# Side-chain replacements in an antibody Fv against a (2Fe-2S)-binding protein

The starting design is an antibody Fv that sits against helices and loops of a (2Fe-2S)-binding protein from Paenibacillaceae. All structures and binding effects here are computed predictions, not experimental measurements.

Target sequence: MLDLKGRKMHKQVESIIGQSILDIALKNDLDWGFSCTRGTCARCRCIVETGREFLAEPSDEEWDRLEEEELEQGYRLACQAIVRTDGTIVAINKPYF

Starting design: VH: QVQLVQSGAEVKKPGASVKVSCKASGYDILMSRIHWVRQAPGQGLEWMGRIKVVVDLIKYAPRLQDRVTMTRDTSTSTVYMELSSLRSEDTAVYYCARADLDEDGSIDVWGQGTTVTVSS VL: DVVMTQSPLSLPVTLGQPASISCKSSQSLSGSRETIRLNWFQQRPGQSPRRLIYKVSNRASGVPDRFSGSGSGTDFTLKISRVEAEDVGVYYCMQSSRLPDTFGQGTRLEIK

Backbone model:
């Protein structure tokens, strides 16, 4: 189960292993900010408050754009944050702008 | 065209401080890390640190961390590097350099350099 | 700190001949990630540095295809397939995989 908060919308949705947080948010009509899906921008940035262990490790694109401190605090790029295993994930879209 | 334009040459005495500016144009400075790199006469490049501008998050080279301060003024698209307690071995050309967060994250654009001469 | 050691420090080359510059790190630049942030810069006389290669082997835009990078672990190489007169300058490797970022000492390329 994913608890996702977009810019103004908040939904609890089903987890889909193999998909990114952004993919799941858009499939469920959340107002998640983004301008690409390749991790080459930061508009999809989110904070994962719960369930970081159920996501794939940060991608090279995430390491390129997020500081180590941001990753340690639970920030991810939602387009790169792939659900790896079943579990409760809580994520909030937090673009820099 | 992306440009980094630095402030002019400085001559300082030992024990003084110097503050070098780096103004960005042609892109949004918030979406970058700005590195500071210096080069003493006839020597190689030495990394001084970097600032992730959008969050004001700074990493300093440990050898310099007690004397270097990096700051930003986003309203003027400018970052600053200040080096205090200057010594003669701080005589160098000081470069700012951009790593664009919308690209591969490596340094891709360099400023023209600022010569700082420390002499007694 | 990761020490980057370049060899040779001085490289006289005949025009049209290949050149090869080694850069060795004191620690493996591999971590839990597959991508290594090892870059190459060229500094022509009197100029600011310019990017040639990023992430070991990716050629920057506008860089001639006679430049190539390779390597892994602790051993990295910049190759110039045919040296031209405009290639005179100092070449630096830089790692940004482990803080603090560090440069090699530089390799001065000269035409014999």
């Amino acid at each position: 189960m994913l608890d996702l908060k977009g810019r103004k919308m908040h939904k609890q949705v089903e987890s889909i292993i193999g998909q990114s947080i952004l993919d799941i948010a858009l499939k469920n009509d959340l107002d998640w900010g983004f301008s690409c899906t390749r991790g080459t921008c930061a508009r999809c940035r989110c904070i994962v408050e719960t369930g970081r262990e159920f996501l794939a490790e940060p991608s090279d694109e995430e390491w390129d754009r997020l500081e180590e401190e941001e990753l340690e605090q639970g920030y991810r790029l939602a387009c790169q944050a792939i659900v790896r295993t079943d579990g409760t994930i809580v994520a909030i879209n937090k673009p820099y702008f | 065209q992306v440009q980094l334009v630095q402030s002019g040459a400085e001559v300082k005495k030992p024990g003084a401080s110097v503050k070098v500016s780096c103004k960005a144009s042609g892109y949004d400075i918030l979406m970058s890390r700005i590195h500071w790199v210096r080069q003493a006469p006839g020597q190689g490049l030495e990394w001084m640190g970097r600032i992730k501008v959008v969050v004001d998050l700074i990493k300093y080279a440990p050898r310099l961390q007690d004397r270097v301060t990096m700051t930003r003024d986003t309203s003027t698209s400018t970052v600053y590097m200040e080096l205090s307690s200057l010594r003669s071995e701080d005589t160098a050309v000081y470069y700012c350099a951009r790593a664009d967060l919308d690209e591969d994250g490596s340094i891709d654009v360099w400023g023209q350099g600022t010569t700082v001469t420390v002499s007694s | 700190d990761v020490v980057m050691t370049q060899s040779p420090l001085s490289l006289p080359v005949t025009l049209g001949q290949p050149a090869s510059i080694s850069c060795k790190s004191s620690q493996s630049l591999s971590g839990s990630r597959e991508t290594i942030r090892l870059n190459w810069f060229q500094q022509r006389p009197g100029q600011s540095p310019r990017r040639l290669i990023y992430k070991v082997s990716n050629r920057a835009s506008g860089v001639p295809d006679r430049f190539s990078g390779s390597g892994s672990g602790t051993d990295f190489t910049l190759k110039i397939s045919r040296v031209e007169a405009e290639d005179v300058g100092v070449y630096y490797c830089m790692q940004s995989s482990r803080l603090p970022d560090t440069f090699g000492q530089g390799t001065r390329l000269e035409i014999k």

Numbering is sequential along each chain. Binder residues are marked heavy or light, and unmarked residues belong to the target.

The site is largely acidic, and the binder meets it with positive charge. Heavy R33 and heavy R50 pair with E67 in a target loop. On the flanking helices, heavy K52 pairs with E70, heavy K59 with E69, and light R37 and light K55 with D64. Nonpolar residues of CDR-H1 and CDR-H2 cover the aromatic pair Y96 and F97, CDR-H3 hydrogen-bonds to R65, and CDR-L1 lies against D60 and W63.

Each trial is compared with the reference, the best design so far.

## Trial 1: heavy K52T and heavy L57W

The predicted effect of heavy K52T with heavy L57W, judged against the starting design, is a reduction in binding. In CDR-H2, the lysine engages R65, E67, E70 and Y96, and the leucine rests against E67 and E69. The variant cannot be placed reliably on the target, so its contacts offer no explanation.

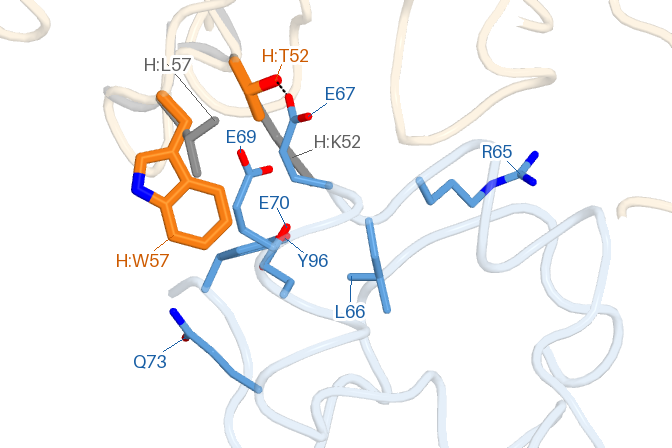
Heavy K52T and heavy L57W near E67, E69, E70 and Y96, with old side chains gray, new ones orange and target residues blue. These views use one predicted model apiece and draw its polar contacts as dashes; the text follows the consensus of the predictions, so the two can differ.

## Trial 2: heavy D28N and heavy L57I

The binder with heavy D28N and heavy L57I is predicted to outbind the reference. In CDR-H1, asparagine settles against F97, which aspartate only grazes, while heavy V54 loses that ring. Isoleucine keeps leucine's contacts with E67 and E69. Removing a negative charge may suit this acidic target, but neither replacement is tested alone. Both carry forward.

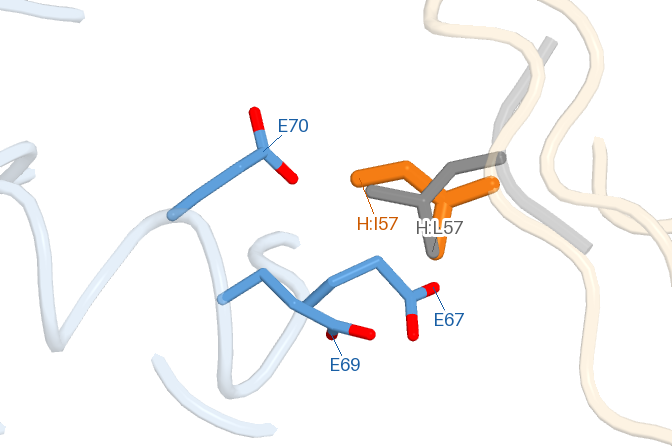
Heavy L57I beside E67, E69 and E70.

## Trial 3: heavy K52L

The heavy K52L replacement compromises predicted affinity. Lysine forms a salt bridge with E70 and hydrogen bonds to Y96 and the R65 backbone. Leucine keeps only the packing against E67. The lost polar bonds probably outweigh the new contacts of heavy I57 with E70 and light E34 with D60.

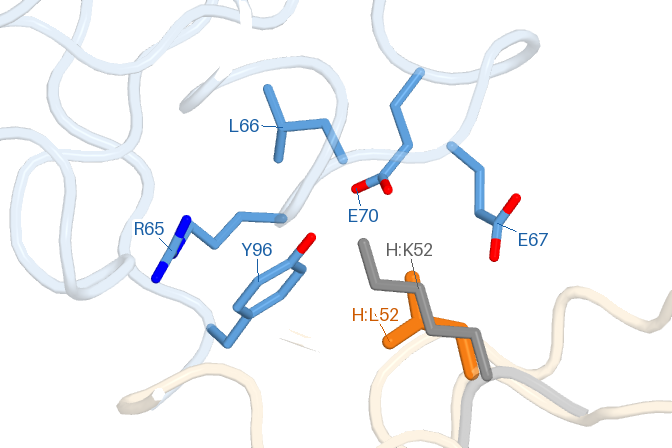
Heavy K52L among R65, E67, E70 and Y96.

## Trial 4: light T35Y

The computed effect of light T35Y is neutral. This CDR-L1 threonine lies against D60 and hydrogen-bonds to it through both backbone and side chain. Tyrosine touches D60 and E61 but bonds to E61 instead, while the backbone of light E34 picks up D60. The trade appears even, and threonine stays.

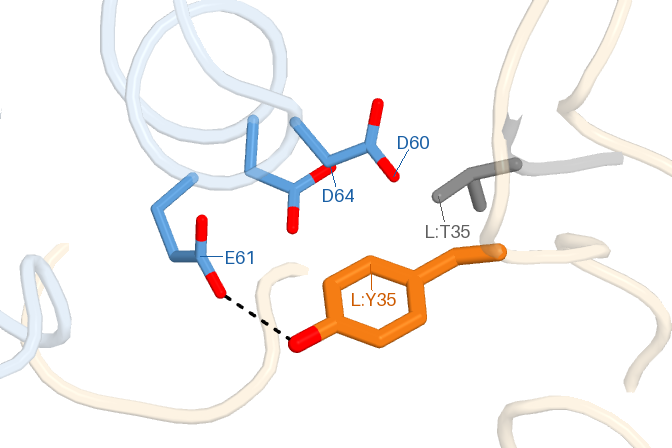
Light T35Y beside D60, E61 and D64.

## Trial 5: heavy G105V

The binder with heavy G105V is expected to outbind the reference. Glycine at this CDR-H3 position has no lasting contact with the target, whereas valine fits against D64 and R65, probably filling unused space. The backbone of light E34 also gains a hydrogen bond to D60. Valine joins the reference.

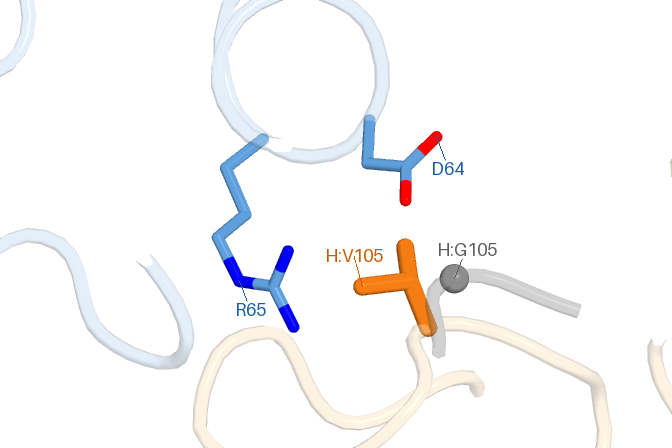
Heavy G105V next to D64 and R65.

## Trial 6: heavy L101D

The heavy L101D replacement lowers modelled affinity. The backbone hydrogen bond from this CDR-H3 position to R65 survives, but leucine's packing against that arginine goes, and aspartate forms no salt bridge in return. An unpaired carboxylate is likely costly so close to an acidic surface.

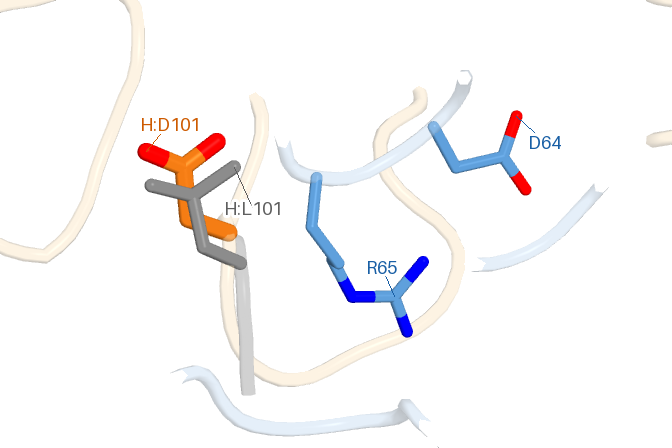
Heavy L101D near D64 and R65.

## Trial 7: heavy R50H and heavy V55K

The predicted effect of heavy R50H with heavy V55K is a large reduction in binding. The shorter histidine scarcely reaches E67, losing arginine's salt bridge. Lysine keeps valine's contact with Y96 but brings positive charge close to R45. Either CDR-H2 change could be responsible, or both.

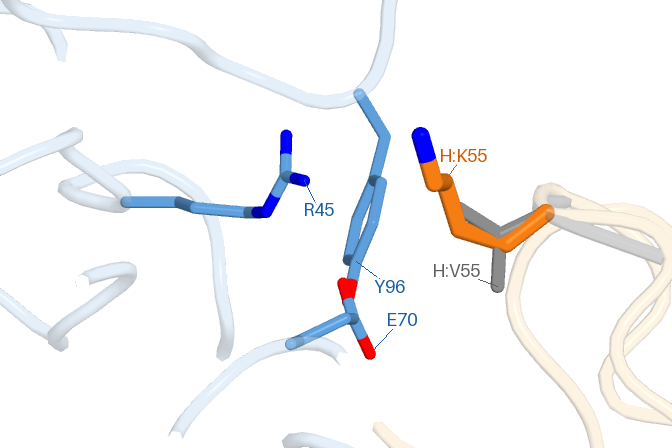
Heavy V55K with R45, E70 and Y96.

## Trial 8: heavy R33S

The binder with heavy R33S falls far below the reference in predicted binding. This CDR-H1 arginine pairs with E67 and hydrogen-bonds to the D64 backbone, while serine makes no persistent contact. As the only change, it suggests that arginine's reach and charge are central to the interface.

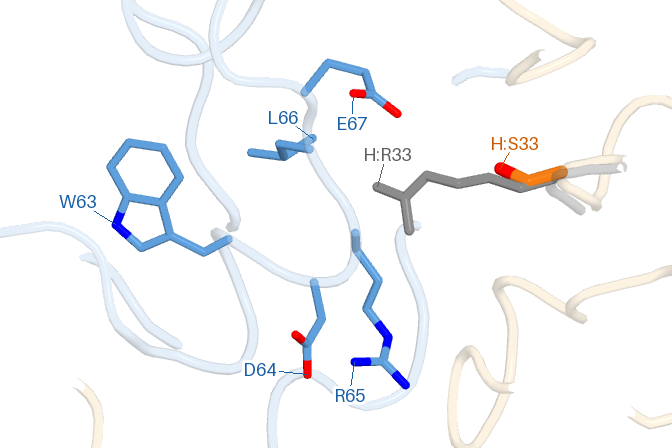
Heavy R33S facing D64, R65 and E67.

## Trial 9: heavy E103G and light R37H

Together, heavy E103G and light R37H boost predicted affinity. Glycine preserves the CDR-H3 backbone hydrogen bond to R65 while shedding a negative charge. In CDR-L1, histidine exchanges arginine's packing and salt bridge with D64 for a hydrogen bond. These contacts do not readily explain the gain, although less repulsion from the acidic target may contribute. Both replacements carry forward.

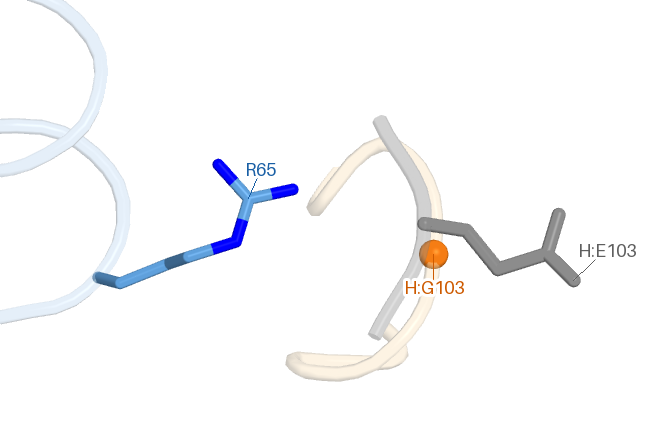
Heavy E103G beside R65.

## Trial 10: heavy K52H and heavy V55I

The computed effect of heavy K52H with heavy V55I is weaker binding. Histidine touches E67 and Y96 and keeps the hydrogen bond to Y96, but loses lysine's bonds to E70 and the R65 backbone. Isoleucine adds E67 and E70 to valine's contact with Y96. Extra packing apparently cannot make up for the lysine.

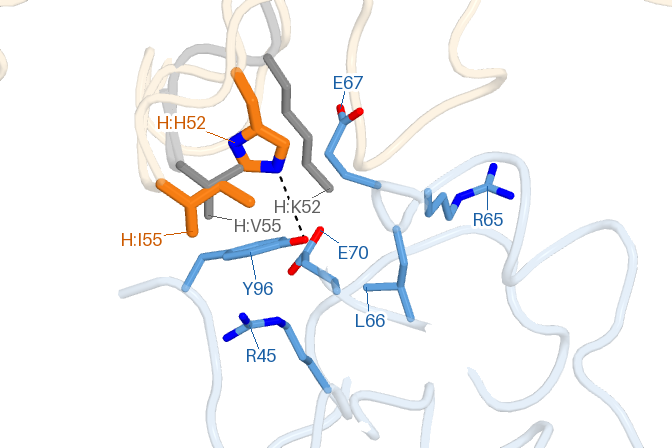
Heavy K52H and heavy V55I among R65, E67, E70 and Y96.

## Trial 11: heavy D102E and light R33S

The binder with heavy D102E and light R33S is predicted to match the reference. In CDR-H3, aspartate pairs with R43, whereas glutamate merely brushes T40 and C41. Serine gives up arginine's packing against W63 but touches D60 and hydrogen-bonds to D64, while light S32 takes over W63. Light T35 loses its backbone bond to D60. Gains and losses may cancel, and neither replacement is kept.

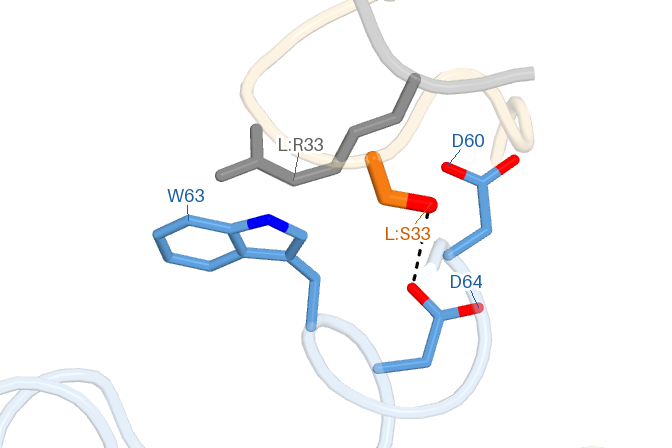
Light R33S near D60, W63 and D64.

## Trial 12: heavy R33S and heavy L101F

Combining heavy R33S with heavy L101F compromises modelled affinity. Serine again loses the bonds to D64 and E67. Phenylalanine keeps the backbone bond to R65 and reaches A42 and Y96, but heavy M31 leaves Y96 and light K55 comes near the like-charged R65. The drop is smaller than in trial 8, so the ring may compensate partly, though the references differ.

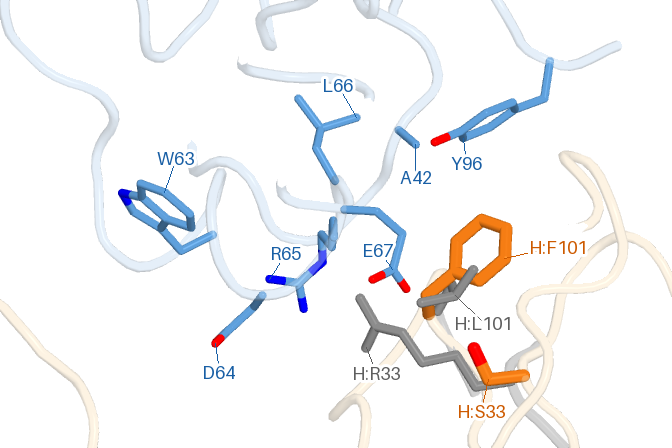
Heavy L101F and heavy R33S with A42, D64, R65, E67 and Y96.

## Trial 13: heavy D102E

The predicted effect of heavy D102E alone is neutral. The longer side chain keeps its charge but gives up the salt bridge with R43 and only skims T40. That bridge therefore seems dispensable, at least while the position remains acidic. The reference keeps aspartate.

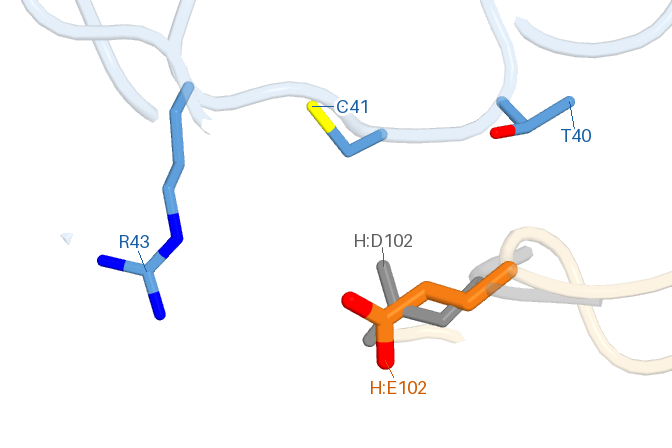
Heavy D102E beside T40, C41 and R43.

## Trial 14: heavy N28S

The binder with heavy N28S is expected to match the reference. Asparagine by now makes only glancing contact with F97, so there is probably little to lose when serine lets go. New packing of heavy K52 against Y96 and heavy I57 against E70 brings no evident benefit, and asparagine stays.

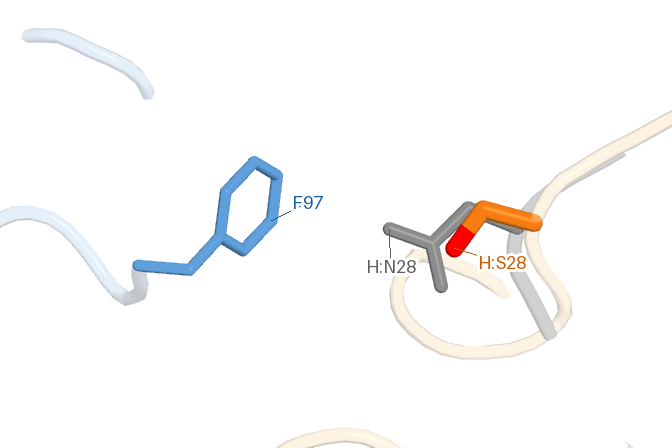
Heavy N28S near F97.

## Trial 15: heavy K52L and heavy D102E

Pairing heavy K52L with heavy D102E weakens predicted affinity. Leucine again retains only the contact with E67, and heavy M31 loses Y96. Glutamate here keeps the R43 salt bridge and touches C41. Given the single replacements in trials 3 and 13, the missing lysine is the likely cause.

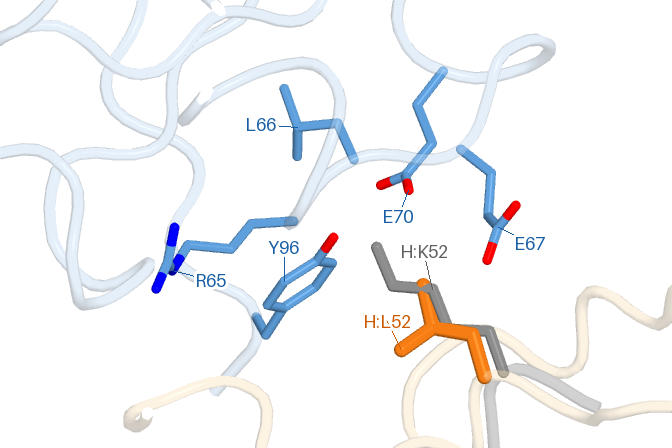
Heavy K52L facing R65, E67, E70 and Y96.

## Trial 16: heavy R33G and heavy D102Y

The computed effect of heavy R33G with heavy D102Y is a large loss of binding. Glycine abandons the bonds to D64 and E67. Tyrosine trades the R43 salt bridge for packing against C41, A42 and F97, and heavy M31 loses Y96. Trial 8 suggests that removing the arginine could suffice, leaving tyrosine's share uncertain.

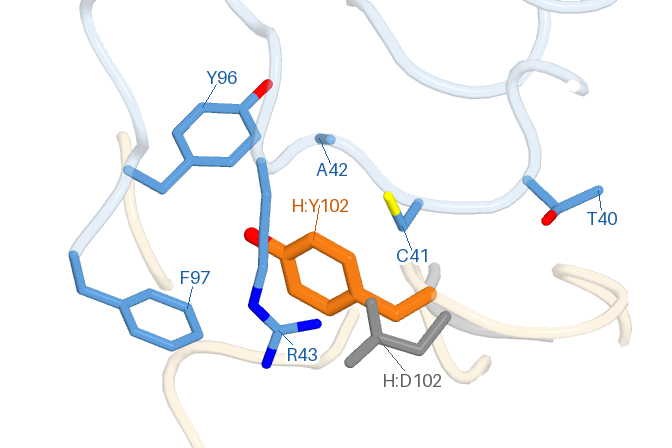
Heavy D102Y among C41, A42, R43 and F97.

## Trial 17: heavy V54W and heavy D102Y

The binder with heavy V54W and heavy D102Y is predicted to underperform the reference by a wide margin. In CDR-H2, tryptophan keeps valine's contact with Y96, bonds to its backbone and reaches F97, while heavy L30 loses F97. Tyrosine touches C41 and forfeits the R43 salt bridge. Two bulky rings may crowd these target loops, but their effects cannot be separated.

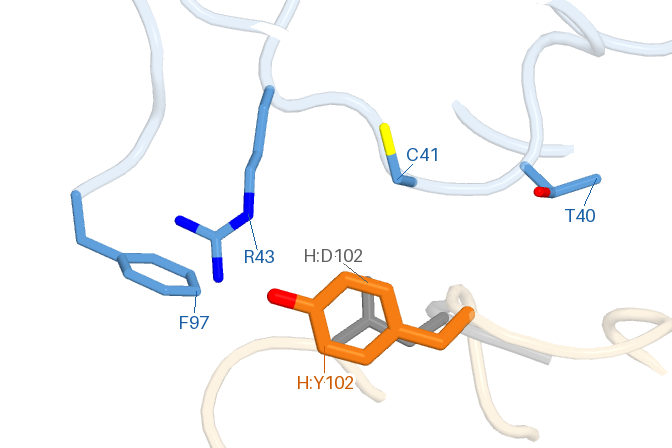
Heavy D102Y near T40, C41, R43 and F97.

## Trial 18: heavy N28L

The heavy N28L replacement leaves predicted affinity about the same. Leucine rests against F97, which asparagine hardly reaches. Since serine is also neutral here, contact with that ring from this position appears to matter little. The reference is unchanged.

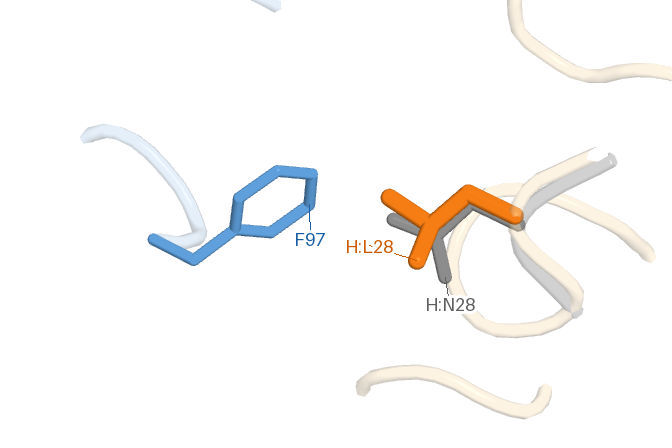
Heavy N28L beside F97.

## The final design

The best design of the series is the reference set in trial 9. It carries heavy D28N, heavy L57I, heavy E103G, heavy G105V and light R37H. Its predicted binding is far better than that of the start, and its interface is modelled with confidence.

Final design: VH: QVQLVQSGAEVKKPGASVKVSCKASGYNILMSRIHWVRQAPGQGLEWMGRIKVVVDIIKYAPRLQDRVTMTRDTSTSTVYMELSSLRSEDTAVYYCARADLDGDVSIDVWGQGTTVTVSS VL: DVVMTQSPLSLPVTLGQPASISCKSSQSLSGSRETIHLNWFQQRPGQSPRRLIYKVSNRASGVPDRFSGSGSGTDFTLKISRVEAEDVGVYYCMQSSRLPDTFGQGTRLEIK

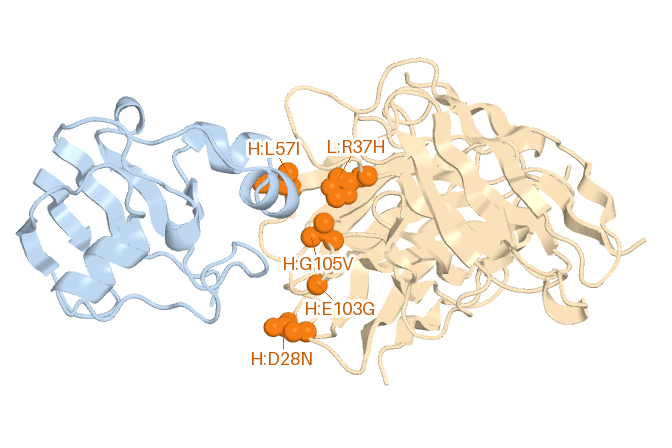
The whole final complex, with the target pale blue, the binder pale orange and side chains that differ from the start as orange spheres.

## What this target wants from a binder

The predictions favor long, positively charged side chains facing the acidic stretch from D64 to E70. The clearest cases are heavy R33 and heavy K52, each combining a salt bridge with a bond to the target backbone. Heavy R50 probably belongs with them, though it is changed only in a pair. Heavy K59 meets E69 but is untested.

Around these charges, the predictions favor moderately sized nonpolar residues: valine at heavy 105 against D64 and R65, and leucine over aspartate at heavy 101. Heavy L30, heavy M31, heavy V54 and heavy V55 cover the Y96 and F97 pair. The best design also uses isoleucine at heavy 57, glycine at heavy 103 and histidine at light 37, each supported only as part of a pair. Heavy 28 accepts several uncharged residues, heavy 102 either acid, and light 35 threonine or tyrosine.

The predictions argue against shortening or neutralizing the central basic residues and against an acid at heavy 101. Less certainly, they disfavor positive charge at heavy 55 near R45 and bulky rings at heavy 54 and heavy 102 together. In no trial does added packing make up for losing heavy R33 or heavy K52.